A phenylalanine on one strand of the target, the protein with UniProt accession Q8LAR0, offers a binder a broad hydrophobic ring to rest against. A tyrosine and a proline extend this surface, and the surrounding loops add charged side chains and accessible backbone.

Target sequence: FNDGLLPNGDFELGPRHSDMKGTQVINITAIPNWELSGFVEYIPSGHKQGDMILVVPKGAFAVRLGNEASIKQKISVKKGSYYSITFSAARTCAQDERLNVSVAPHHAVMPIQTVYSSSGWDLYSWAFKAQSDYADIVIHNPGVEEDPACGPLIDGVAMRALFPPRPTNKNILKNGGFEEGPWVLPNISSGVLIPPNSIDDHSPLPGWMVESLKAVKYIDSDHFSVPQGRRAVELVAGKESAVAQVVRTIPGKTYVLSFSVGDASNACAGSMIVEAFAGKDTIKVPYESKGKGGFKRSSLRFVAVSSRTRVMFYSTFYAMRNDDFSSLCGPVIDDVKLLSARRP

Starting minibinder, 92 residues: SKVTIRIEITVPDPETAEKIAEELKEFIEWLAELLGLEVEIEVEVRGDTVIVTIKIKGDPEEVEYLVKLLEMWLEDLAKKLGGRVEVEVERE

In silico complex, binder last:
């Protein structure tokens, strides 16, 4: 397979009229490259149903997953390799909506929320390790509502091979620049949500665990201001936002954790504080954001007390962007290094 | 409101041209039905080239929506076919 949209991942190849009843797709193979189940609709952008206008997240068409609906595609993969899945989703009902993304035996349930972008849709990501030469990718709405059509819109389903970075002789922290991460869809400026996770092997952000209750945002330099390189992480507001990595250290040895704290040039102004941890050692880094980009470096010197040291970045900054007053935003972390302080 | 759309598609061979012509006609009829629009669709196949002429009549907002939707969709289709789709729109 090649990185990018899955075959017909943007749903721009649609069903035949004879396989439709209104917008409902009644033939499980009617959408090219996809196997369907449950109540599935094929939605033109801007389509009206009564008083509701269905906003398509990307392109001219999208799929709406109603009651117990799913879409499935089998993709050629390399056994033992890691992959990330990215997709756009938006809720269409007033009720809580969620999607279950799976490649058996692993899955994740992702709540579809409205606080990350003003458009009503976001890019979601998840990762898996291939158990065979094929992956059956399933996106499923487990919900059952009185209106059988009620459910999220899906669009822009993409996949990317992940190459988990290794520590180097100089930097023992993996993926500290965040340059390895999920597929970023071209011409979309919302960033990619990295969901809460407890295992870094299944993280779309290799080496990092999202330990907060809510997602963090993976941002790119084409659409955001990043401190270094092409990628960074925004600790998006909520009650708390956190990313962590456990690294191998030598007890008794001195290390320096260094990192950048900034803003994404996304109108996220305010008095930010990022707290960095290395085991029990911590530093609070204030950053006065004008929402127009910029960053500062900070560091934390510590003596390792264990062969494994947990490095964490934490923010409780809670604000909406000043340009839309509806999208959560937060400080940016980038260019994370963990180096031995002692040199010969 | 009245709009005429002319779509010209070049494909690998005449048999493919006939198939695409019918599929495109059926899909456009579906969209028109959803939007409550009157359409007249004329299809001509010249060798490897499909020419579709669509005359659309109905509520001005829905007509413009269909035109915009088709332009968006056909632009994407052109990228997938290697850039062999041309669209002309005439508004009355």
């Amino acid at each position: 397979f090649n990185d990018g949209l899955l075959p017909n991942g943007d749903f721009e190849l649609g069903p035949r009229h004879s396989d439709m009843k209104g917008t409902q797709v009644i033939n499980i193979t009617a959408i090219p490259n996809w196997e369907l189940s449950g109540f599935v609709e094929y939605i033109p952008s801007g389509h009206k149903q009564g008083d509701m206008i269905l906003v398509v997240p990307k392109g001219a068409f999208a799929v709406r997953l109603g009651n117990e609906a799913s879409i499935k595609q089998k993709i050629s993969v390399k056994k033992g390799s890691y992959y990330s899945i990215t997709f756009s989703a938006a809720r269409t009902c007033a009720q809580d909506e969620r999607l279950n993304v799976s490649v058996a035996p692993h899955h994740a349930v992702m709540p579809i929320q409205t606080v990350y972008s003003s458009s009503g849709w976001d890019l979601y990501s998840w990762a898996f390790k291939a158990q065979s030469d094929y992956a059956d990718i399933v996106i499923h709405n487990p919900g059952v509502e009185e209106d059988p059509a009620c459910g999220p819109l899906i669009d822009g389903v993409a996949m990317r091979a992940l190459f988990p970075p290794r520590p180097t002789n100089k930097n023992i922290l993996k993926n500290g620049g965040f340059e390895e991460g999920p597929w970023v869809l071209p011409n979309i400026s919302s960033g990619v949500l990295i969901p809460p996770n407890s295992i870094d092997d299944h993280s779309p952000l290799p080496g990092w665990m999202v330990e907060s209750l809510k997602a963090v945002k993976y941002i790119d330099s084409d659409h955001f201001s990043v401190p270094q390189g092409r990628r960074a992480v925004e600790l998006v507001a909520g009650k708390e936002s956190a990313v962590a990595q456990v690294v191998r250290t030598i007890p008794g040895k001195t290390y320096v954790l260094s990192f950048s704290v900034g803003d994404a040039s996304n109108a996220c102004a305010g008095s930010m504080i990022v707290e960095a941890f290395a085991g029990k050692d911590t530093i609070k880094v204030p950053y006065e954001s004008k929402g127009k980009g910029g960053f500062k470096r900070s560091s934390l010197r510590f003596v390792a007390v264990s062969s494994r040291t947990r490095v964490m970045f934490y923010s409780t900054f809670y604000a909406m962007r000043n340009d839309d007053f509806s999208s959560l935003c937060g400080p940016v972390i980038d260019d994370v290094k963990l180096l031995s302080a002692r040199r010969p | 409101s009245k709009v005429t759309i002319r779509i010209e598609i070049t494909v690998p061979d005449p048999e493919t041209a006939e198939k695409i012509a019918e599929e495109l006609k059926e899909f456009i009829e579906w969209l028109a039905e959803l939007l409550g629009l009157e359409v007249e669709i004329e299809v001509e196949v010249r060798g490897d080239t499909v020419i579709v002429t669509i005359k659309i009549k109905g509520d001005p907002e829905e007509v413009e929506y269909l035109v915009k939707l088709l332009e968006m969709w056909l632009e994407d289709l052109a990228k997938k076919l290697g850039g062999r789709v041309e669209v002309e729109v005439e508004r009355e």

All structures and outcomes here are computed predictions, and none has been measured.

The binder meets the target with two helices. On the first, F27, W30, L31 and L34 together cover the patch around target Y42, P44 and F61. On the second, L69 and W73 also reach target F61, while K80 forms a salt bridge with target D10. All substitutions are in the binder, and each mutant is built from, and compared with, the best design so far.

Is binding gained or reduced with Y65W+D76E? Neither; it is predicted to stay about the same. On the second helix, tryptophan keeps Y65's hydrogen bond to the backbone of target S45, loses the one to target H47 and adds packing on target P44. The longer acid at 76 escapes the like charge of target E12 but remains near target D10. These trades may cancel, and the starting design stays.

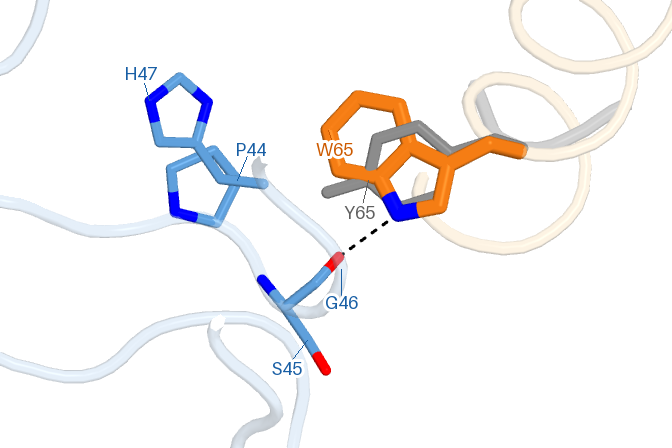
Y65W beside target P44, S45, G46 and H47, with the old side chain in gray, the new one in orange and target residues in blue. Each close-up shows one of several predicted models, with close polar atoms joined by dashes; the text follows the consensus of the predictions, so the two can differ.

Can you tell whether E33Q+D76E damages the interface? It probably does not, as predicted binding holds. On the first helix, glutamine preserves E33's hydrogen bond to target H17, suggesting that this bond needs no charge. Binder E76 forms a salt bridge with target K58 but still lies near the acidic target D10. Neither substitution is kept.

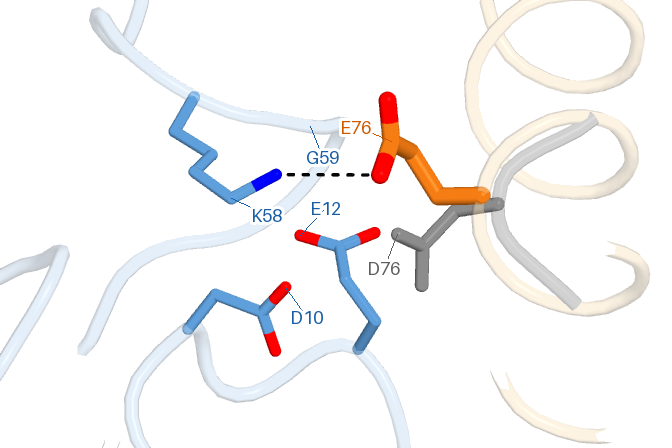
D76E with target D10, E12, K58 and G59.

How would you characterise the effect of E62F+D76E? Probably unfavourable: modelled binding appears to suffer. Position 62, on the second helix, has no lasting target contact as either residue, and E76 again sits near target D10. Binder M72 gains contact with target G59, but Y65 loses its bond to the target H47 backbone and L69 leaves target F61. Those losses may explain the result, and the mutant is set aside.

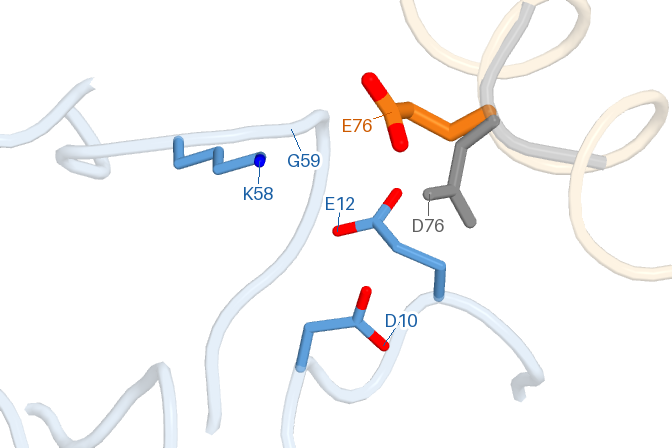
D76E among target D10, E12, K58 and G59.

Does I20Y+D76E weaken the interaction? No, it is predicted to tighten slightly. Neither residue at position 20, on the first helix, steadily touches the target. Binder E76 and K80 now lean on target E12, and M72 on target G59, while L69 and W73 give up some packing. The contacts do not reveal which substitution helps, and both are carried forward.

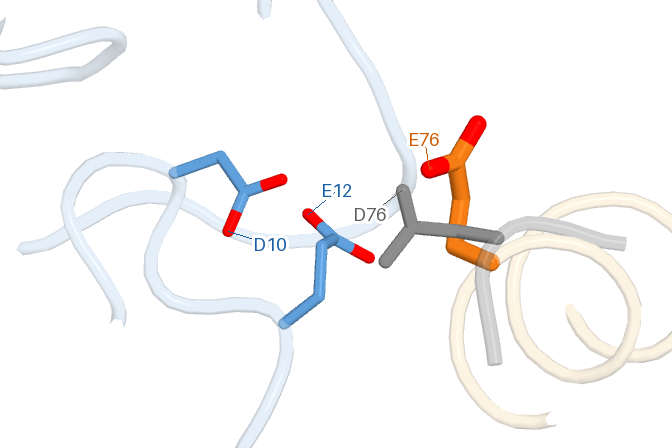
D76E next to target D10 and E12.

True or false: Y20I+L34M would cost the binder some of its binding? True, and the predicted loss is large. The mutant cannot be placed reliably on the target, so its contacts are unknown. Binder L34, on the first helix, had fitted against target G22, T23, P44 and H47, where a branched leucine may sit better than a longer, flexible methionine. Since Y20I only restores the starting residue, L34M is the likelier cause, though it is not tested alone. Both are dropped.

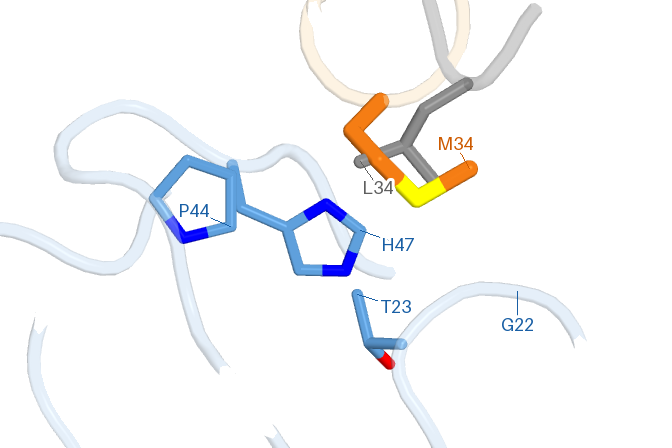
L34M with target G22, T23, P44 and H47.

Which direction does binding move with Y20W? Upward, in the prediction. Tryptophan rests against target L13, with which tyrosine made no lasting contact. Its larger ring system plausibly spans the gap to this hydrophobic loop residue. Although binder W30 loses contact with target T23, W20 joins the best design so far.

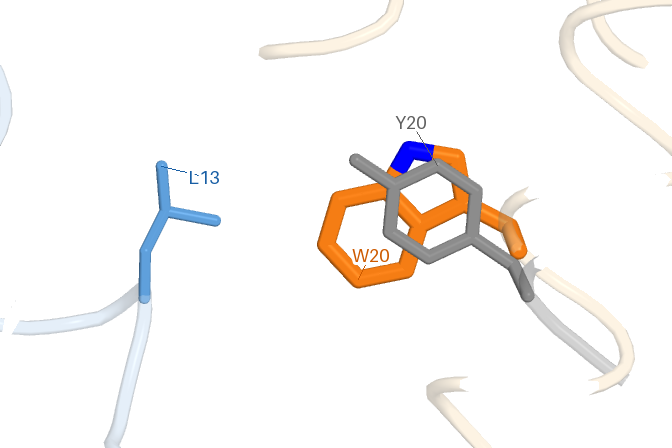
Y20W and target L13.

Is binding gained or reduced with W20I+K79E? Reduced, according to the prediction. Isoleucine no longer reaches target L13, and position 79, on the second helix, stays off the target with either charge. Binder W30 also leaves target F61, and Y65 loses its bond to target H47. Removing the tryptophan is a plausible cause, though the charge reversal may contribute. W20 and K79 stay.

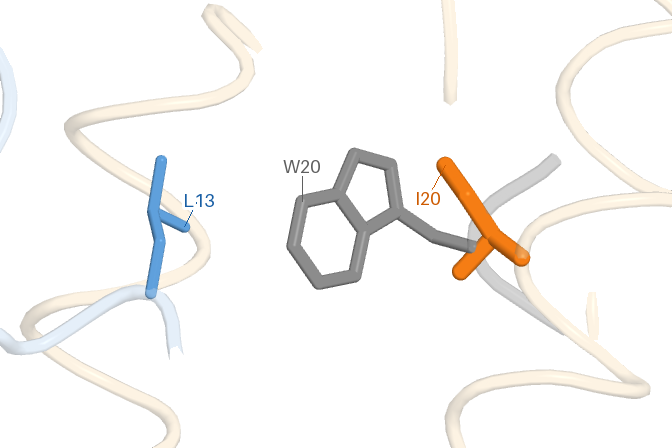
W20I near target L13.

Can you tell whether W20I+Y65F damages the interface? It likely does: predicted binding suffers. The contact with target L13 disappears again. Phenylalanine at 65 still lies against target S45 and G46 but, lacking a hydroxyl, makes neither of tyrosine's bonds to the target backbone. Either loss could matter, and the mutant is discarded.

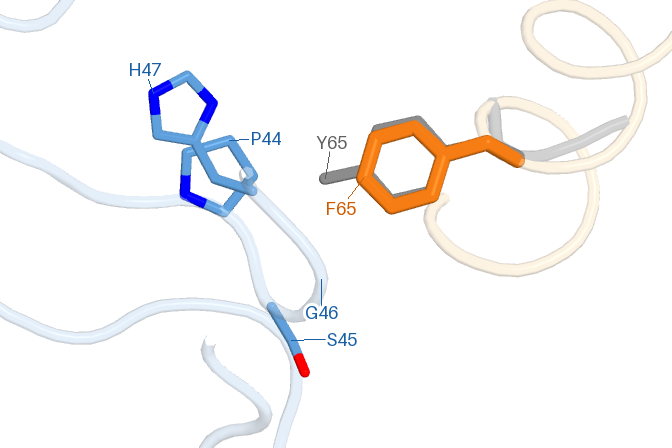
Y65F with target P44, S45, G46 and H47.

How would you characterise the effect of W20I+E62Y? Unfavourable: binding is computed to fall. Tyrosine at 62 finds no steady partner on the target, and the only contact lost is between binder W20 and target L13. W20I has now fared worse alongside three different substitutions, which points to the value of the tryptophan. The best design so far is unchanged.

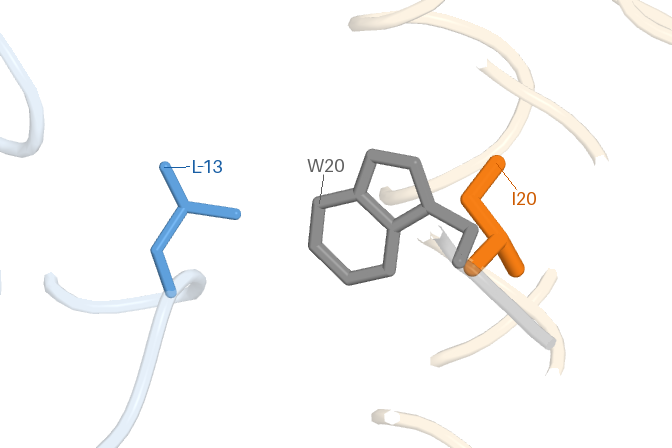
W20I alongside target L13.

Does F27M weaken the interaction? No, the modelled interaction tightens. On the first helix, methionine keeps the phenylalanine's contacts with target Y42 and F61 and also reaches target G14. A flexible chain may settle against these rings more easily than another rigid ring does. Nearby, binder E26 gains a hydrogen bond to the target H17 backbone, and W30 trades target F61 for T23. M27 is carried forward.

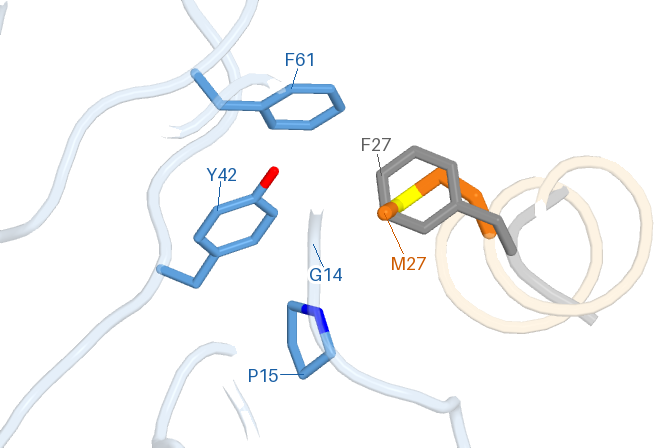
F27M with target G14, P15, Y42 and F61.

True or false: W20I+M27F+L31M would cost the binder some of its binding? True, though the predicted loss is slight. Position 20 lets go of target L13, and phenylalanine at 27 touches only target F61. Methionine at 31 keeps leucine's contact with target P44 but loses target F61, while binder L34 slips off target P44. Thinner packing fits a decline, but does not explain why undoing two helpful substitutions costs so little. None of the three is kept.

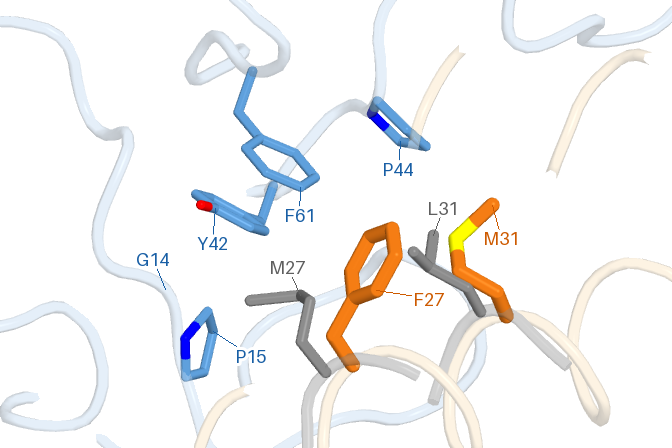
M27F+L31M with target G14, P15, Y42, P44 and F61.

Which direction does binding move with E23Y+G83A? It is predicted to move upward. On the first helix, E23 had no stable target contact, whereas tyrosine hydrogen-bonds to the backbone of target G14. Binder W30 regains target F61, while M27 loses target G14 and Y42. Position 83, in a binder loop, stays off the target. The new bond is an appealing explanation, but alanine could also help by stiffening that loop. Both substitutions are kept.

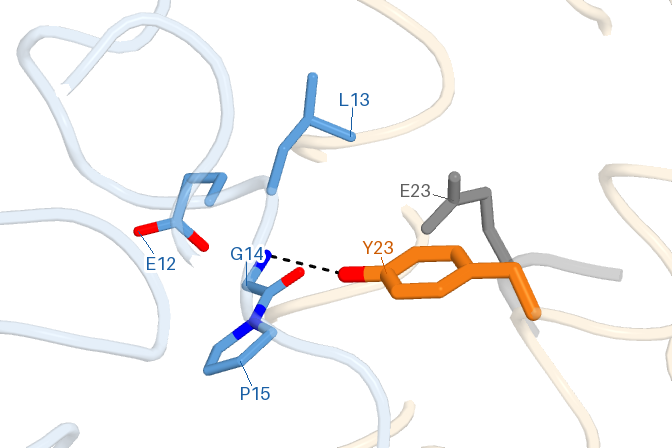
E23Y beside target E12, L13, G14 and P15.

Is binding gained or reduced with K19D+W30Y? Predicted binding is reduced. On the first helix, K19 only grazed target R16, and aspartate forms a salt bridge with it; binder E76 also pairs with target K58. However, tyrosine at 30 loses the tryptophan's packing on target Y42, P44 and F61, and its backbone hydrogen bond moves from target G22 to Y42. The lost hydrophobic cover probably outweighs the new charge pairs, and the mutant is dropped.

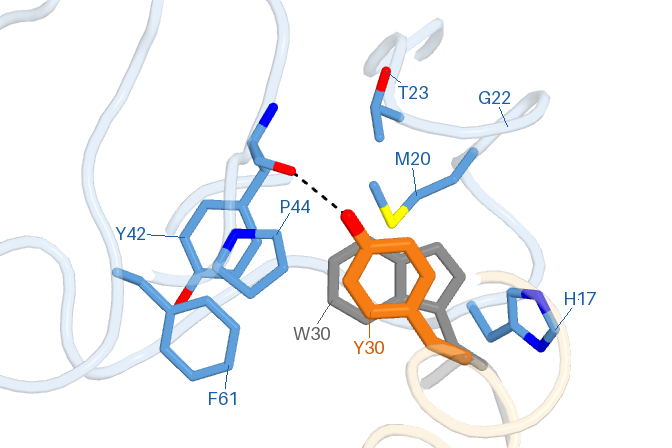
W30Y among target H17, M20, G22, T23, Y42, P44 and F61.

Can you tell whether L69T damages the interface? Apparently not, as binding is expected to hold. Leucine, on the second helix, lay against target P44 and A60, whereas the smaller threonine only brushes target S45 and A60. That packing therefore seems to contribute little. With no clear gain, L69 stays.

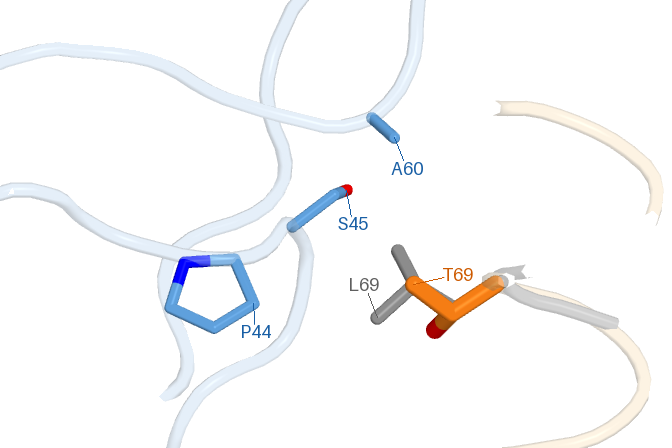
L69T with target P44, S45 and A60.

The best design overall carries I20W+E23Y+F27M+D76E+G83A. It is predicted to bind far better than the starting design, and its interface is modelled with confidence.

Final sequence: SKVTIRIEITVPDPETAEKWAEYLKEMIEWLAELLGLEVEIEVEVRGDTVIVTIKIKGDPEEVEYLVKLLEMWLEELAKKLGARVEVEVERE

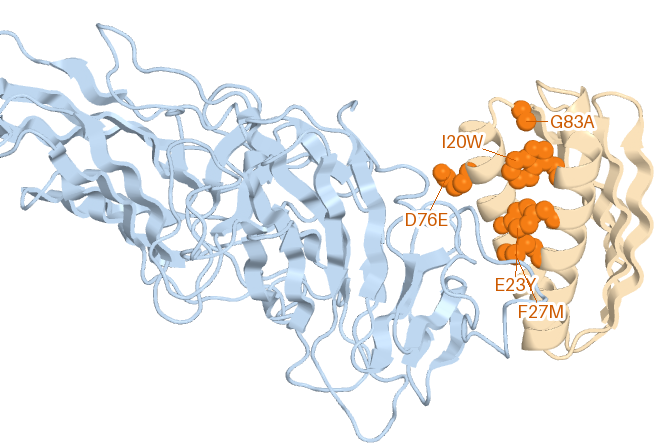
The whole final complex, with the target in pale blue, the binder in pale orange and the side chains that differ from the start as orange spheres.

For this target, the predictions favour a first helix that covers the hydrophobic patch and reaches the neighbouring loop. That means tryptophan at binder position 30 across target Y42, P44 and F61, flexible methionine at 27, and leucines at 31 and 34. Tryptophan at 20 extends the interface to target L13, and tyrosine at 23, tested only together with A83, bonds to the target G14 backbone.

On the second helix, the favoured design uses Y65 and W73 for both packing and backbone hydrogen bonds, and K80 to pair with target D10. There appears to be room for tryptophan at 65, threonine at 69 and either acid at 76, as well as glutamine at 33 on the first helix. Although the evidence comes from combined substitutions, the predictions argue against shrinking binder W20 or W30, placing methionine at 34, or giving up hydrophobic cover in exchange for salt bridges.